Editing a minibinder against acyl-CoA-binding domain-containing protein 6

The surface our binder covers on acyl-CoA-binding domain-containing protein 6 runs from the end of one helix, through a loop, along the next helix and across to a further one bearing lysines. It mixes hydrophobic, aromatic and charged side chains. Every structure and every effect on binding here is a computer prediction, with nothing measured.

Here is the target: MGLKEEFEEHAEKVNTLTELPSNEDLLILYGLYKQAKFGPVDTSRPGMFSMKERAKWDAWKAVEGKSSEEAMNDYITKVKQLLEVAASKAST

And here is the starting minibinder, 71 residues long: SEEEEEVERLERRIKRLLERAHREGRLDEVAERLVKEVRRREGREFSARSVERILEFIVRVVIKLWFQDLP

The two are predicted to dock like this:
């Protein structure tokens, strides 16, 4: 399986959760996803009246130095961690 | 079945509520309330299987909306 296919598979797997990931985890996934799909952030940082959108922009900005392949690998790793935690909770 | 039809109607209503909450900047708040309400109804109005289906639906919709940037 190629890297892009594995990345897209894991983007789909996150939808199988029955508990929402934390905002911190969603920010990590968001930044890596945007970097992987669209490359470095190319917009201005949102204003302070939009704190969630600023946090999302900051998460994307933070990974702007990663290649698309690095971002895909990191995204896959993060989704695997979330799935592993969810599976652990279901078995206890 | 009747329960499946009721679940489908609820899912459509939940999606509309979440879409509006996203536009209003209240997605996280409304999503949390919906999850709690659905879990509270387990064993009364909904079977455990139906609750699991509804929660998976909520997660899927919330993540999709969450990743949509607001102006």
């Amino acid at each position: 399986m190629g890297l892009k296919e594995e990345f897209e598979e894991h983007a789909e797997k996150v939808n199988t959760l029955t508990e929402l990931p934390s905002n911190e985890d969603l920010l990590i996934l968001y930044g890596l996803y945007k970097q992987a799909k669209f490359g470095p952030v190319d917009t201005s940082r949102p204003g302070m009246f939009s704190m969630k959108e600023r946090a999302k922009w900051d998460a994307w900005k933070a990974v702007e130095g990663k290649s698309s392949e690095e971002a895909m690998n990191d995204y896959i790793t993060k989704v695997k961690q979330l799935l592993e935690v969810a599976a652990s909770k279901a078995s206890t | 079945s009747e329960e499946e039809e009721e679940v489908e109607r609820l899912e459509r209503r939940i999606k509309r509520l979440l879409e509006r909450a996203h536009r209003e900047g209240r997605l996280d708040e409304v999503a949390e309330r919906l999850v709690k309400e659905v879990r509270r109804r387990e064993g009364r109005e909904f079977s455990a299987r139906s609750v699991e289906r509804i929660l998976e639906f909520i997660v899927r919709v919330v993540i999709k909306l969450w990743f949509q940037d607001l102006p």

The binder meets the target through its second and third helices and its short tail. Edited residues always belong to the binder. We compare each candidate with the reference, the best design so far, which is initially the starting sequence.

We begin with R60A, which ranks far worse. In the third helix, R60 lies against the target's N15; with alanine, the model cannot place the binder reliably. The long side chain seems to matter, although that modest contact hardly explains so large a drop.

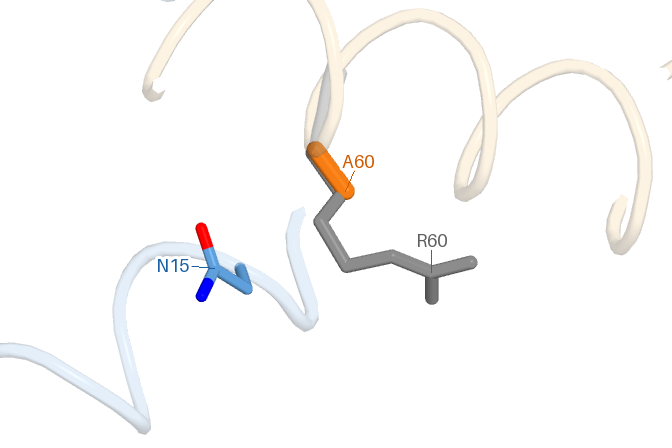
R60A overlaid on the reference pose near target N15, with the old side chain gray, the new one orange and target residues blue. Here and below, any dashes link polar atoms that lie close in one sampled model; some don't hold up in repeat predictions, and the text doesn't count them.

The next candidate combines V59A, R60Q, F67I and D69S, and it scores far below the reference. No dependable complex emerges. The edits shrink V59, which covers target residues L17 to L20, replace R60, remove the ring that meets target L29, Y30 and Y33, and cancel the charge that pairs with target K34 and K56. Any of these could be costly.

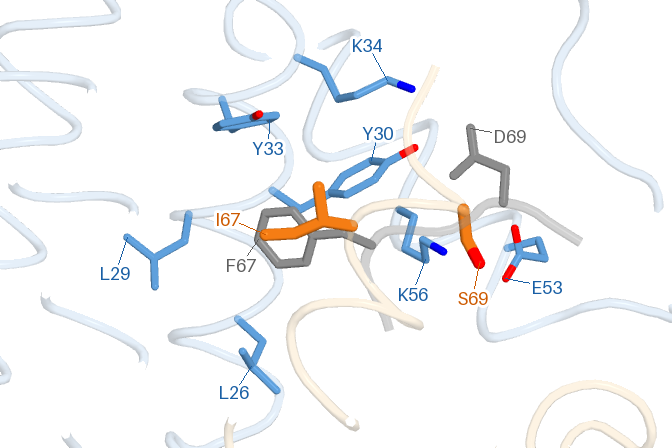
F67I and D69S overlaid on the reference pose, with target L29, Y30, Y33, K34 and K56.

With Q68L, predicted binding is far weaker, and the binder's position becomes uncertain. This tail residue hydrogen-bonds to target K56 through its backbone, which leucine also has, so the contacts leave the result unexplained.

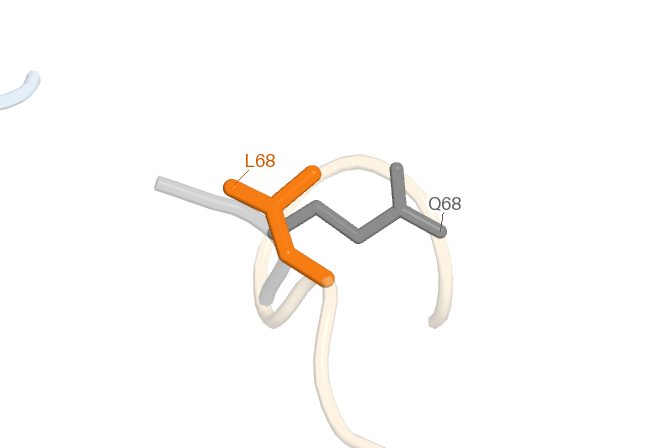
Q68L, with no target residue near enough to draw.

Now take R60D, I63M, F67I and L70M together: the candidate is far less likely to bind, by the model, and has no trustworthy placement. The original residues meet the target at N15, V14, the patch around Y30, and E53, respectively. Charge reversal at 60 and loss of the ring at 67 are plausible causes, but we cannot separate them.

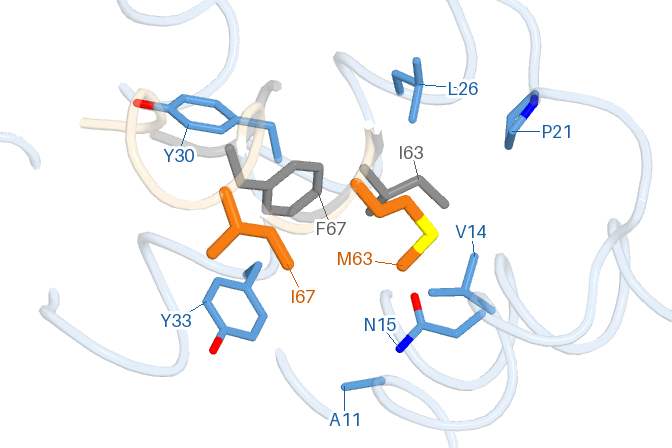
I63M and F67I overlaid on the reference pose, with target V14, L26, Y30 and Y33.

The combination of A31S, E56L, V59T and L70F ranks worse. S31 still only grazes target L20, while L56 adds target T16 to its contact with T18. T59 hydrogen-bonds to the backbone of target L17 and reaches N15, but leaves T18 and E19. F70 stays against target E53 without the backbone hydrogen bond. The losses apparently outweigh the gains.

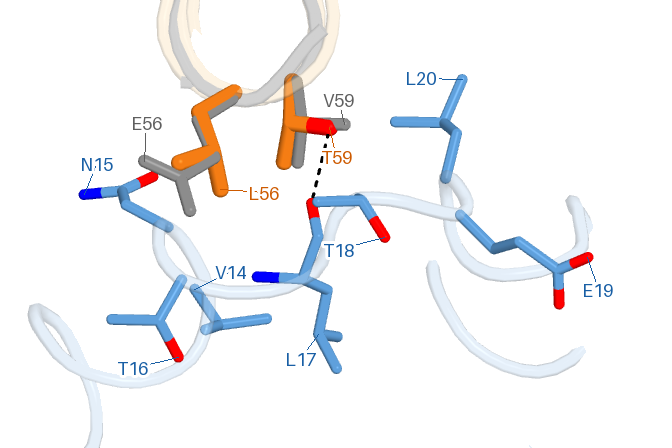
V59T and E56L beside target residues V14 to L20.

For L55N, V62W, W66E and D69K, predicted binding is far weaker, with no credible docking. L55 only skims the target, but V62 rests on target L20, and W66 sits among target L26, L27, Y30, K52 and K56. An acid probably suits those leucines poorly, and lysine at 69 would face the target lysines that aspartate attracted.

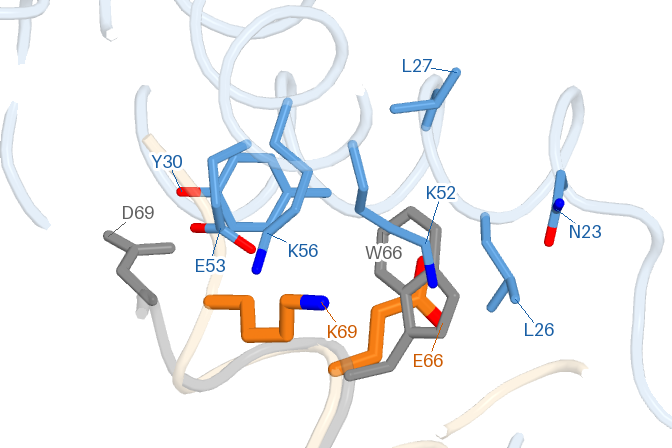
W66E and D69K overlaid on the reference pose, with target L26, L27, Y30, K52 and K56.

E56Q scores above the reference. Glutamate in this third-helix position simply leans on target T18. Glutamine keeps that contact, reaches target T16 and hydrogen-bonds to its backbone, plausibly because an amide can donate a hydrogen bond where a carboxylate cannot. Elsewhere, binder V35 gains target L20 and binder V59 loses target E19. We carry E56Q forward in the new reference.

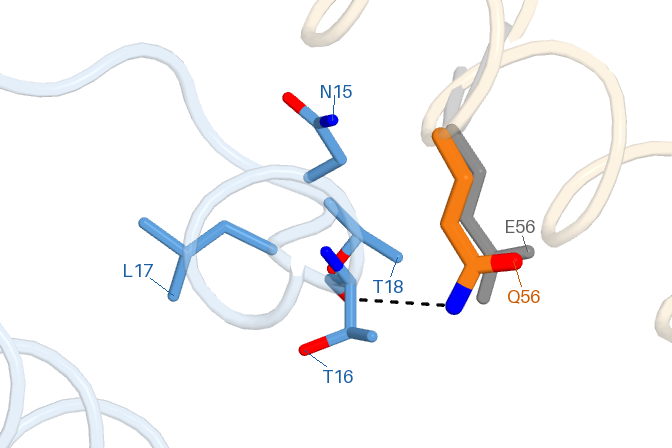
E56Q beside target N15, T16, L17 and T18.

V35Q, in the second helix, ranks about the same. It trades valine's contact with target L20 for a hydrogen bond to the backbone of target T18, and binder W66 picks up target Y30. The exchange looks even, and the reference stays.

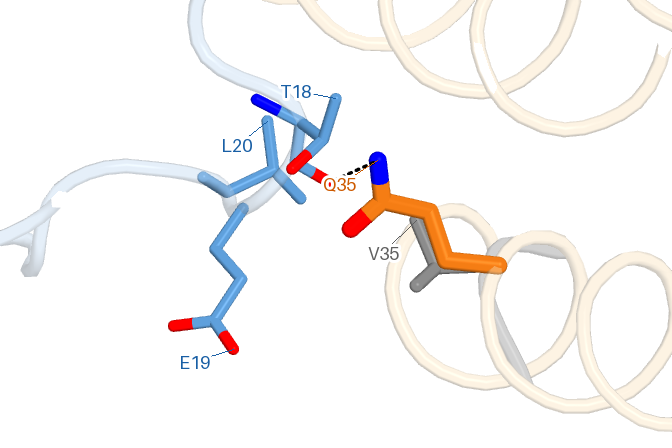
V35Q beside target T18, E19 and L20.

Together, D28F, R60H, D69M and L70N score far below the reference. F28 touches target L26 but gives up a hydrogen bond to N23 and a salt bridge with K52. H60 keeps target N15 and even hydrogen-bonds to it. In the tail, M69 loses the bonds to target Y30, K34 and K56, and N70 scarcely reaches target E53. Stripping acids from a lysine-bearing surface may well account for the drop.

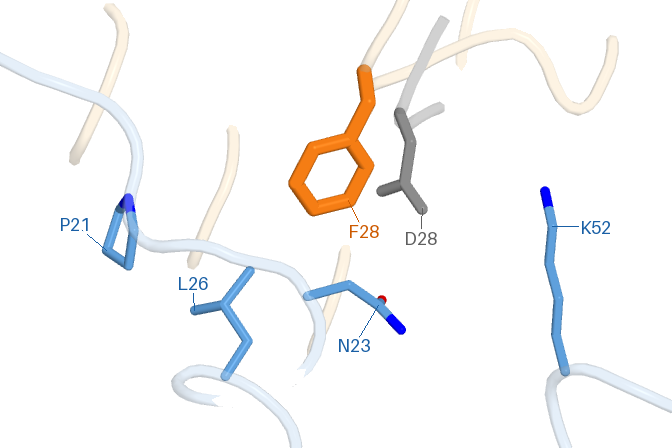
D28F with target P21, N23, L26 and K52.

A candidate carrying E52T, V62G, I63F and L70Y is far less likely to bind, by the model. F63 extends from target V14 to L26 and L29, but G62 nearly lets go of target L20, as binder V35 also does. Neither T52 nor Y70 holds a lasting contact, and binder D28 loses its salt bridge. Uncovering L20 and putting flexible glycine in a helix could both hurt.

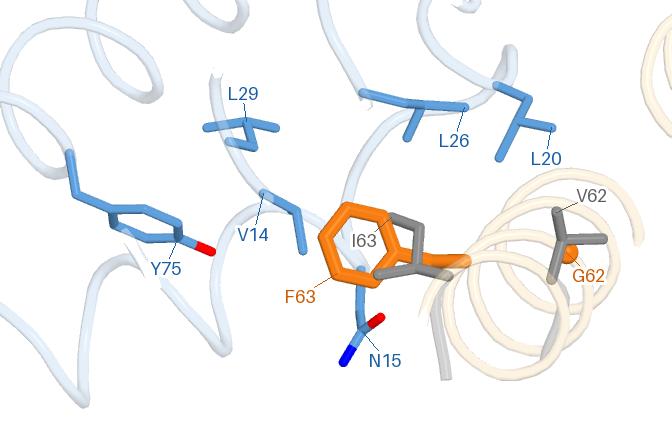
I63F and V62G with target V14, L20, L26 and L29.

F67Y adds just a hydroxyl, and predicted binding is weaker. The ring at the end of the third helix still meets target Y30 and Y33 but loses L29, and binder L70 loses its backbone bond to target E53. This patch seems to prefer a wholly nonpolar ring.

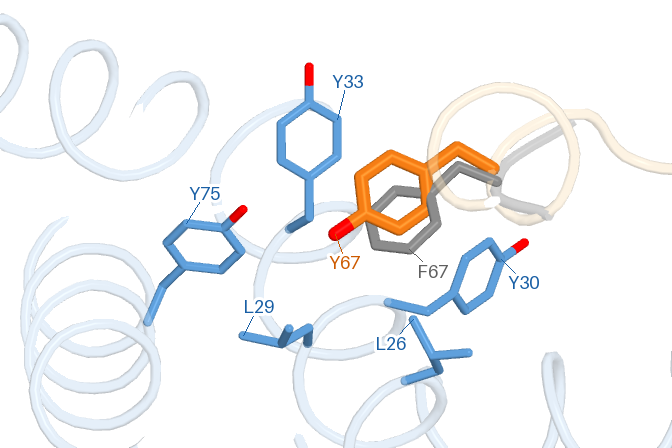
F67Y with target L26, L29, Y30 and Y33.

Next come H22N, E32R, V35Q and W66F, and this candidate ranks better. In the first helix, N22 hydrogen-bonds to target K52, where histidine had no stable partner. R32 replaces a glancing contact, lying along target L20 and bonding to the backbone of L20 and P21. Q35 bonds to the backbone of target T18 and L20. F66 keeps tryptophan's contacts and adds target Y30, while binder D28 loses its salt bridge.

Hydrogen-bond donors plausibly suit the loop's exposed backbone, but V35Q alone was neutral and the other edits are not isolated, so the credit goes to the set. All four enter the new reference.

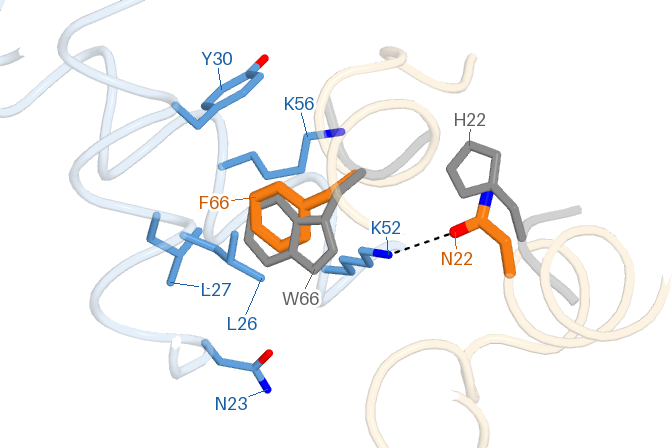
W66F and H22N with target N23, L26, L27, Y30, K52 and K56.

L70A leaves predicted binding essentially unchanged. Alanine retains both the contact and the backbone hydrogen bond with target E53, suggesting that leucine's bulk contributes little. We keep the reference.

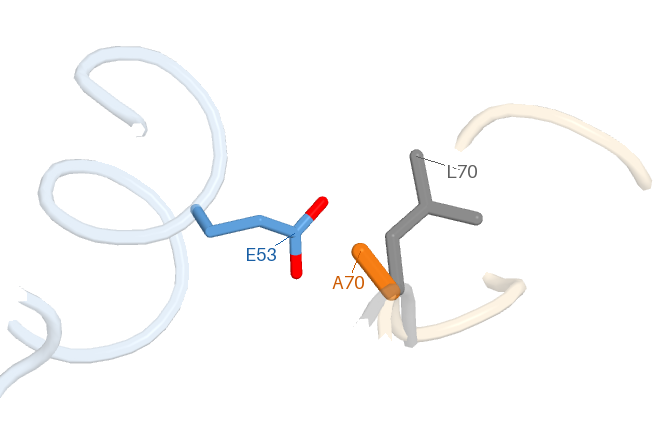
L70A beside target E53.

The set A31K, R60I, F66N and Q68I ranks far worse, and the model finds no convincing arrangement. It puts a long charged chain near target L20, swaps the ring beside target L26, L27 and Y30 for a small amide, and alters positions 60 and 68, both already sensitive to single edits.

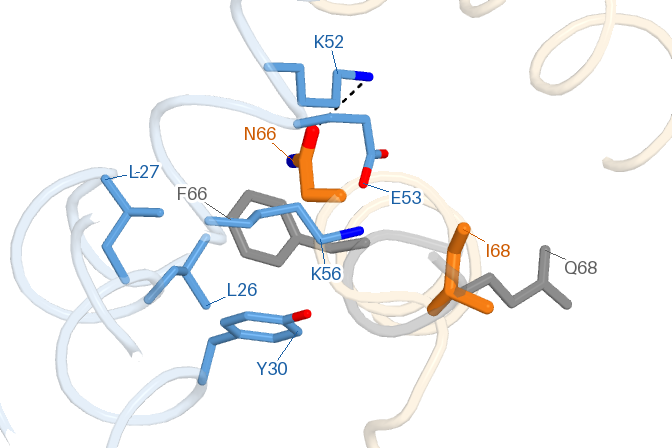
F66N and Q68I with target L26, L27, Y30, K52, E53 and K56.

L55P scores below the reference. Proline still touches target T18, and binder R39 and E52 even gain contacts there, so the interface offers no explanation. Proline lacks a backbone NH and probably strains the third helix.

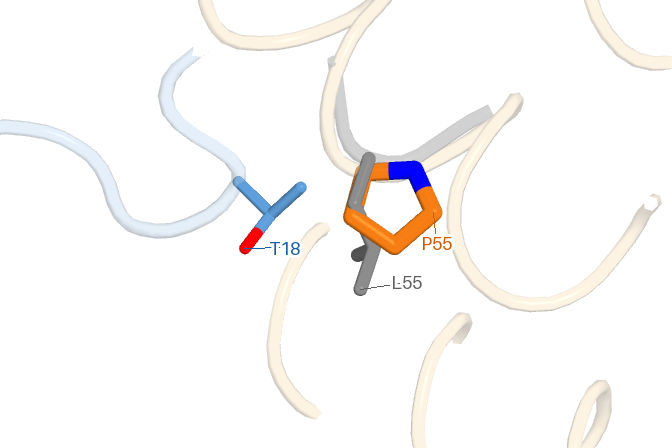
L55P beside target T18.

With Q68Y, the binder is less likely to bind, by the model. The backbone bond to target K56 disappears, and binder L70 comes away from target E53. Since leucine also fared badly here, glutamine may help shape the tail.

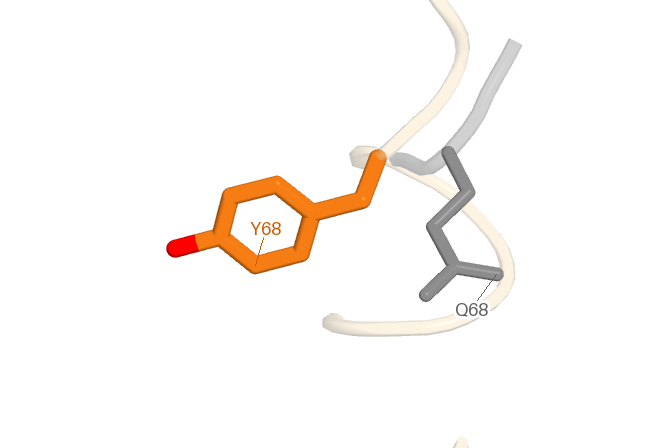
Q68Y, with no target residue within drawing range.

V62Y scores level with the reference. Tyrosine keeps target L20, reaches L26 and hydrogen-bonds to N23, and binder R60 gains a salt bridge with target E12. However, binder R32 and Q35 lose their bonds to the backbone of target L20. The changes seem to cancel, and valine stays.

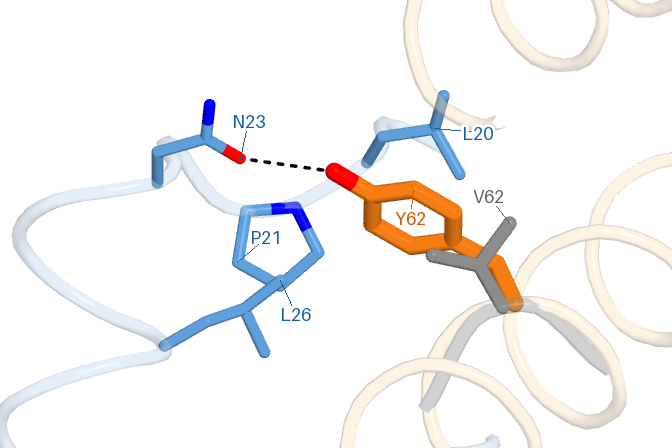
V62Y with target L20, P21, N23 and L26.

R32I, V62M, I63L and F66D give far weaker predicted binding and no reliable complex. Isoleucine cannot make arginine's side-chain hydrogen bonds to the target loop, the surfaces facing target L20 and V14 are reshaped, and an acid replaces the ring at 66. That ring is a likely factor, though never removed alone.

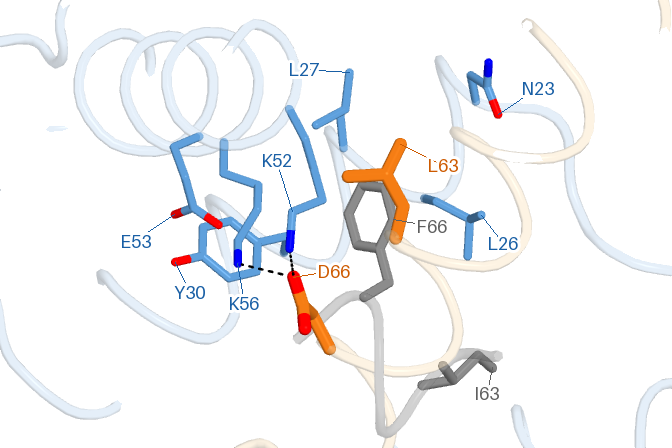
F66D and I63L with target L26, L27, Y30, K52 and K56.

The candidate with D28L, E52D, V62Q and L70K ranks worse. L28 shifts from target N23 to L20, and D52 remains marginal. Q62 keeps target L20, adds L26 and bonds to the backbone of P21, but binder R32 loses its bonds to target L20 and P21, and binder Q35 its bond to L20. K70 also drops the backbone bond to target E53. Disrupting those hydrogen bonds may cost more than the new contacts return.

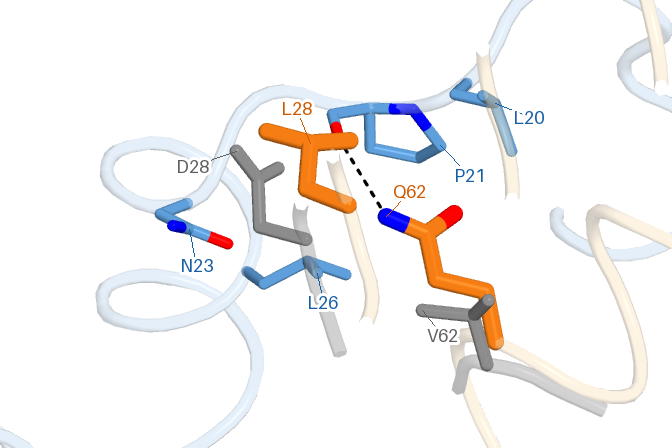
V62Q and D28L with target L20, P21, N23 and L26.

The best design overall therefore carries H22N, E32R, V35Q, E56Q and W66F. It ranks far better than the start, and its interface is predicted with confidence.

Its sequence is: SEEEEEVERLERRIKRLLERANREGRLDEVARRLQKEVRRREGREFSARSVERILQFIVRVVIKLFFQDLP

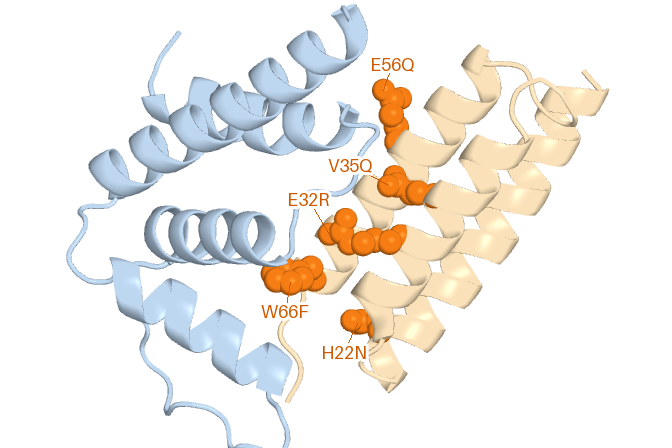
The final complex, with the target pale blue, the binder pale orange and side chains that differ from the start as orange spheres.

So what does this target want? The predictions favor a hydrophobic center: phenylalanine at binder position 66 against target L26, L27 and Y30, and another at 67 against target L29, Y30 and Y33. Beside these, binder V59, V62 and I63 cover target L17, L20 and V14, and binder R60 lies against target N15.

Along the target backbone from T16 to P21, they favor hydrogen-bond donors. Glutamine at binder position 56 has the clearest support, while R32 and Q35 are supported as a group with F66 and with N22, which reaches target K52. In the binder's tail, they favor keeping Q68 and an acid at 69 facing target K34 and K56, while alanine is enough at 70.

They weigh against alanine at 60, tyrosine at 67, leucine or tyrosine at 68 and proline at 55. From combined edits only, they also discourage polar replacements for the ring at 66, loss of the acid at 69 and glycine at 62. Throughout, added contacts do not ensure a better rank, especially when existing hydrogen bonds to the target are lost.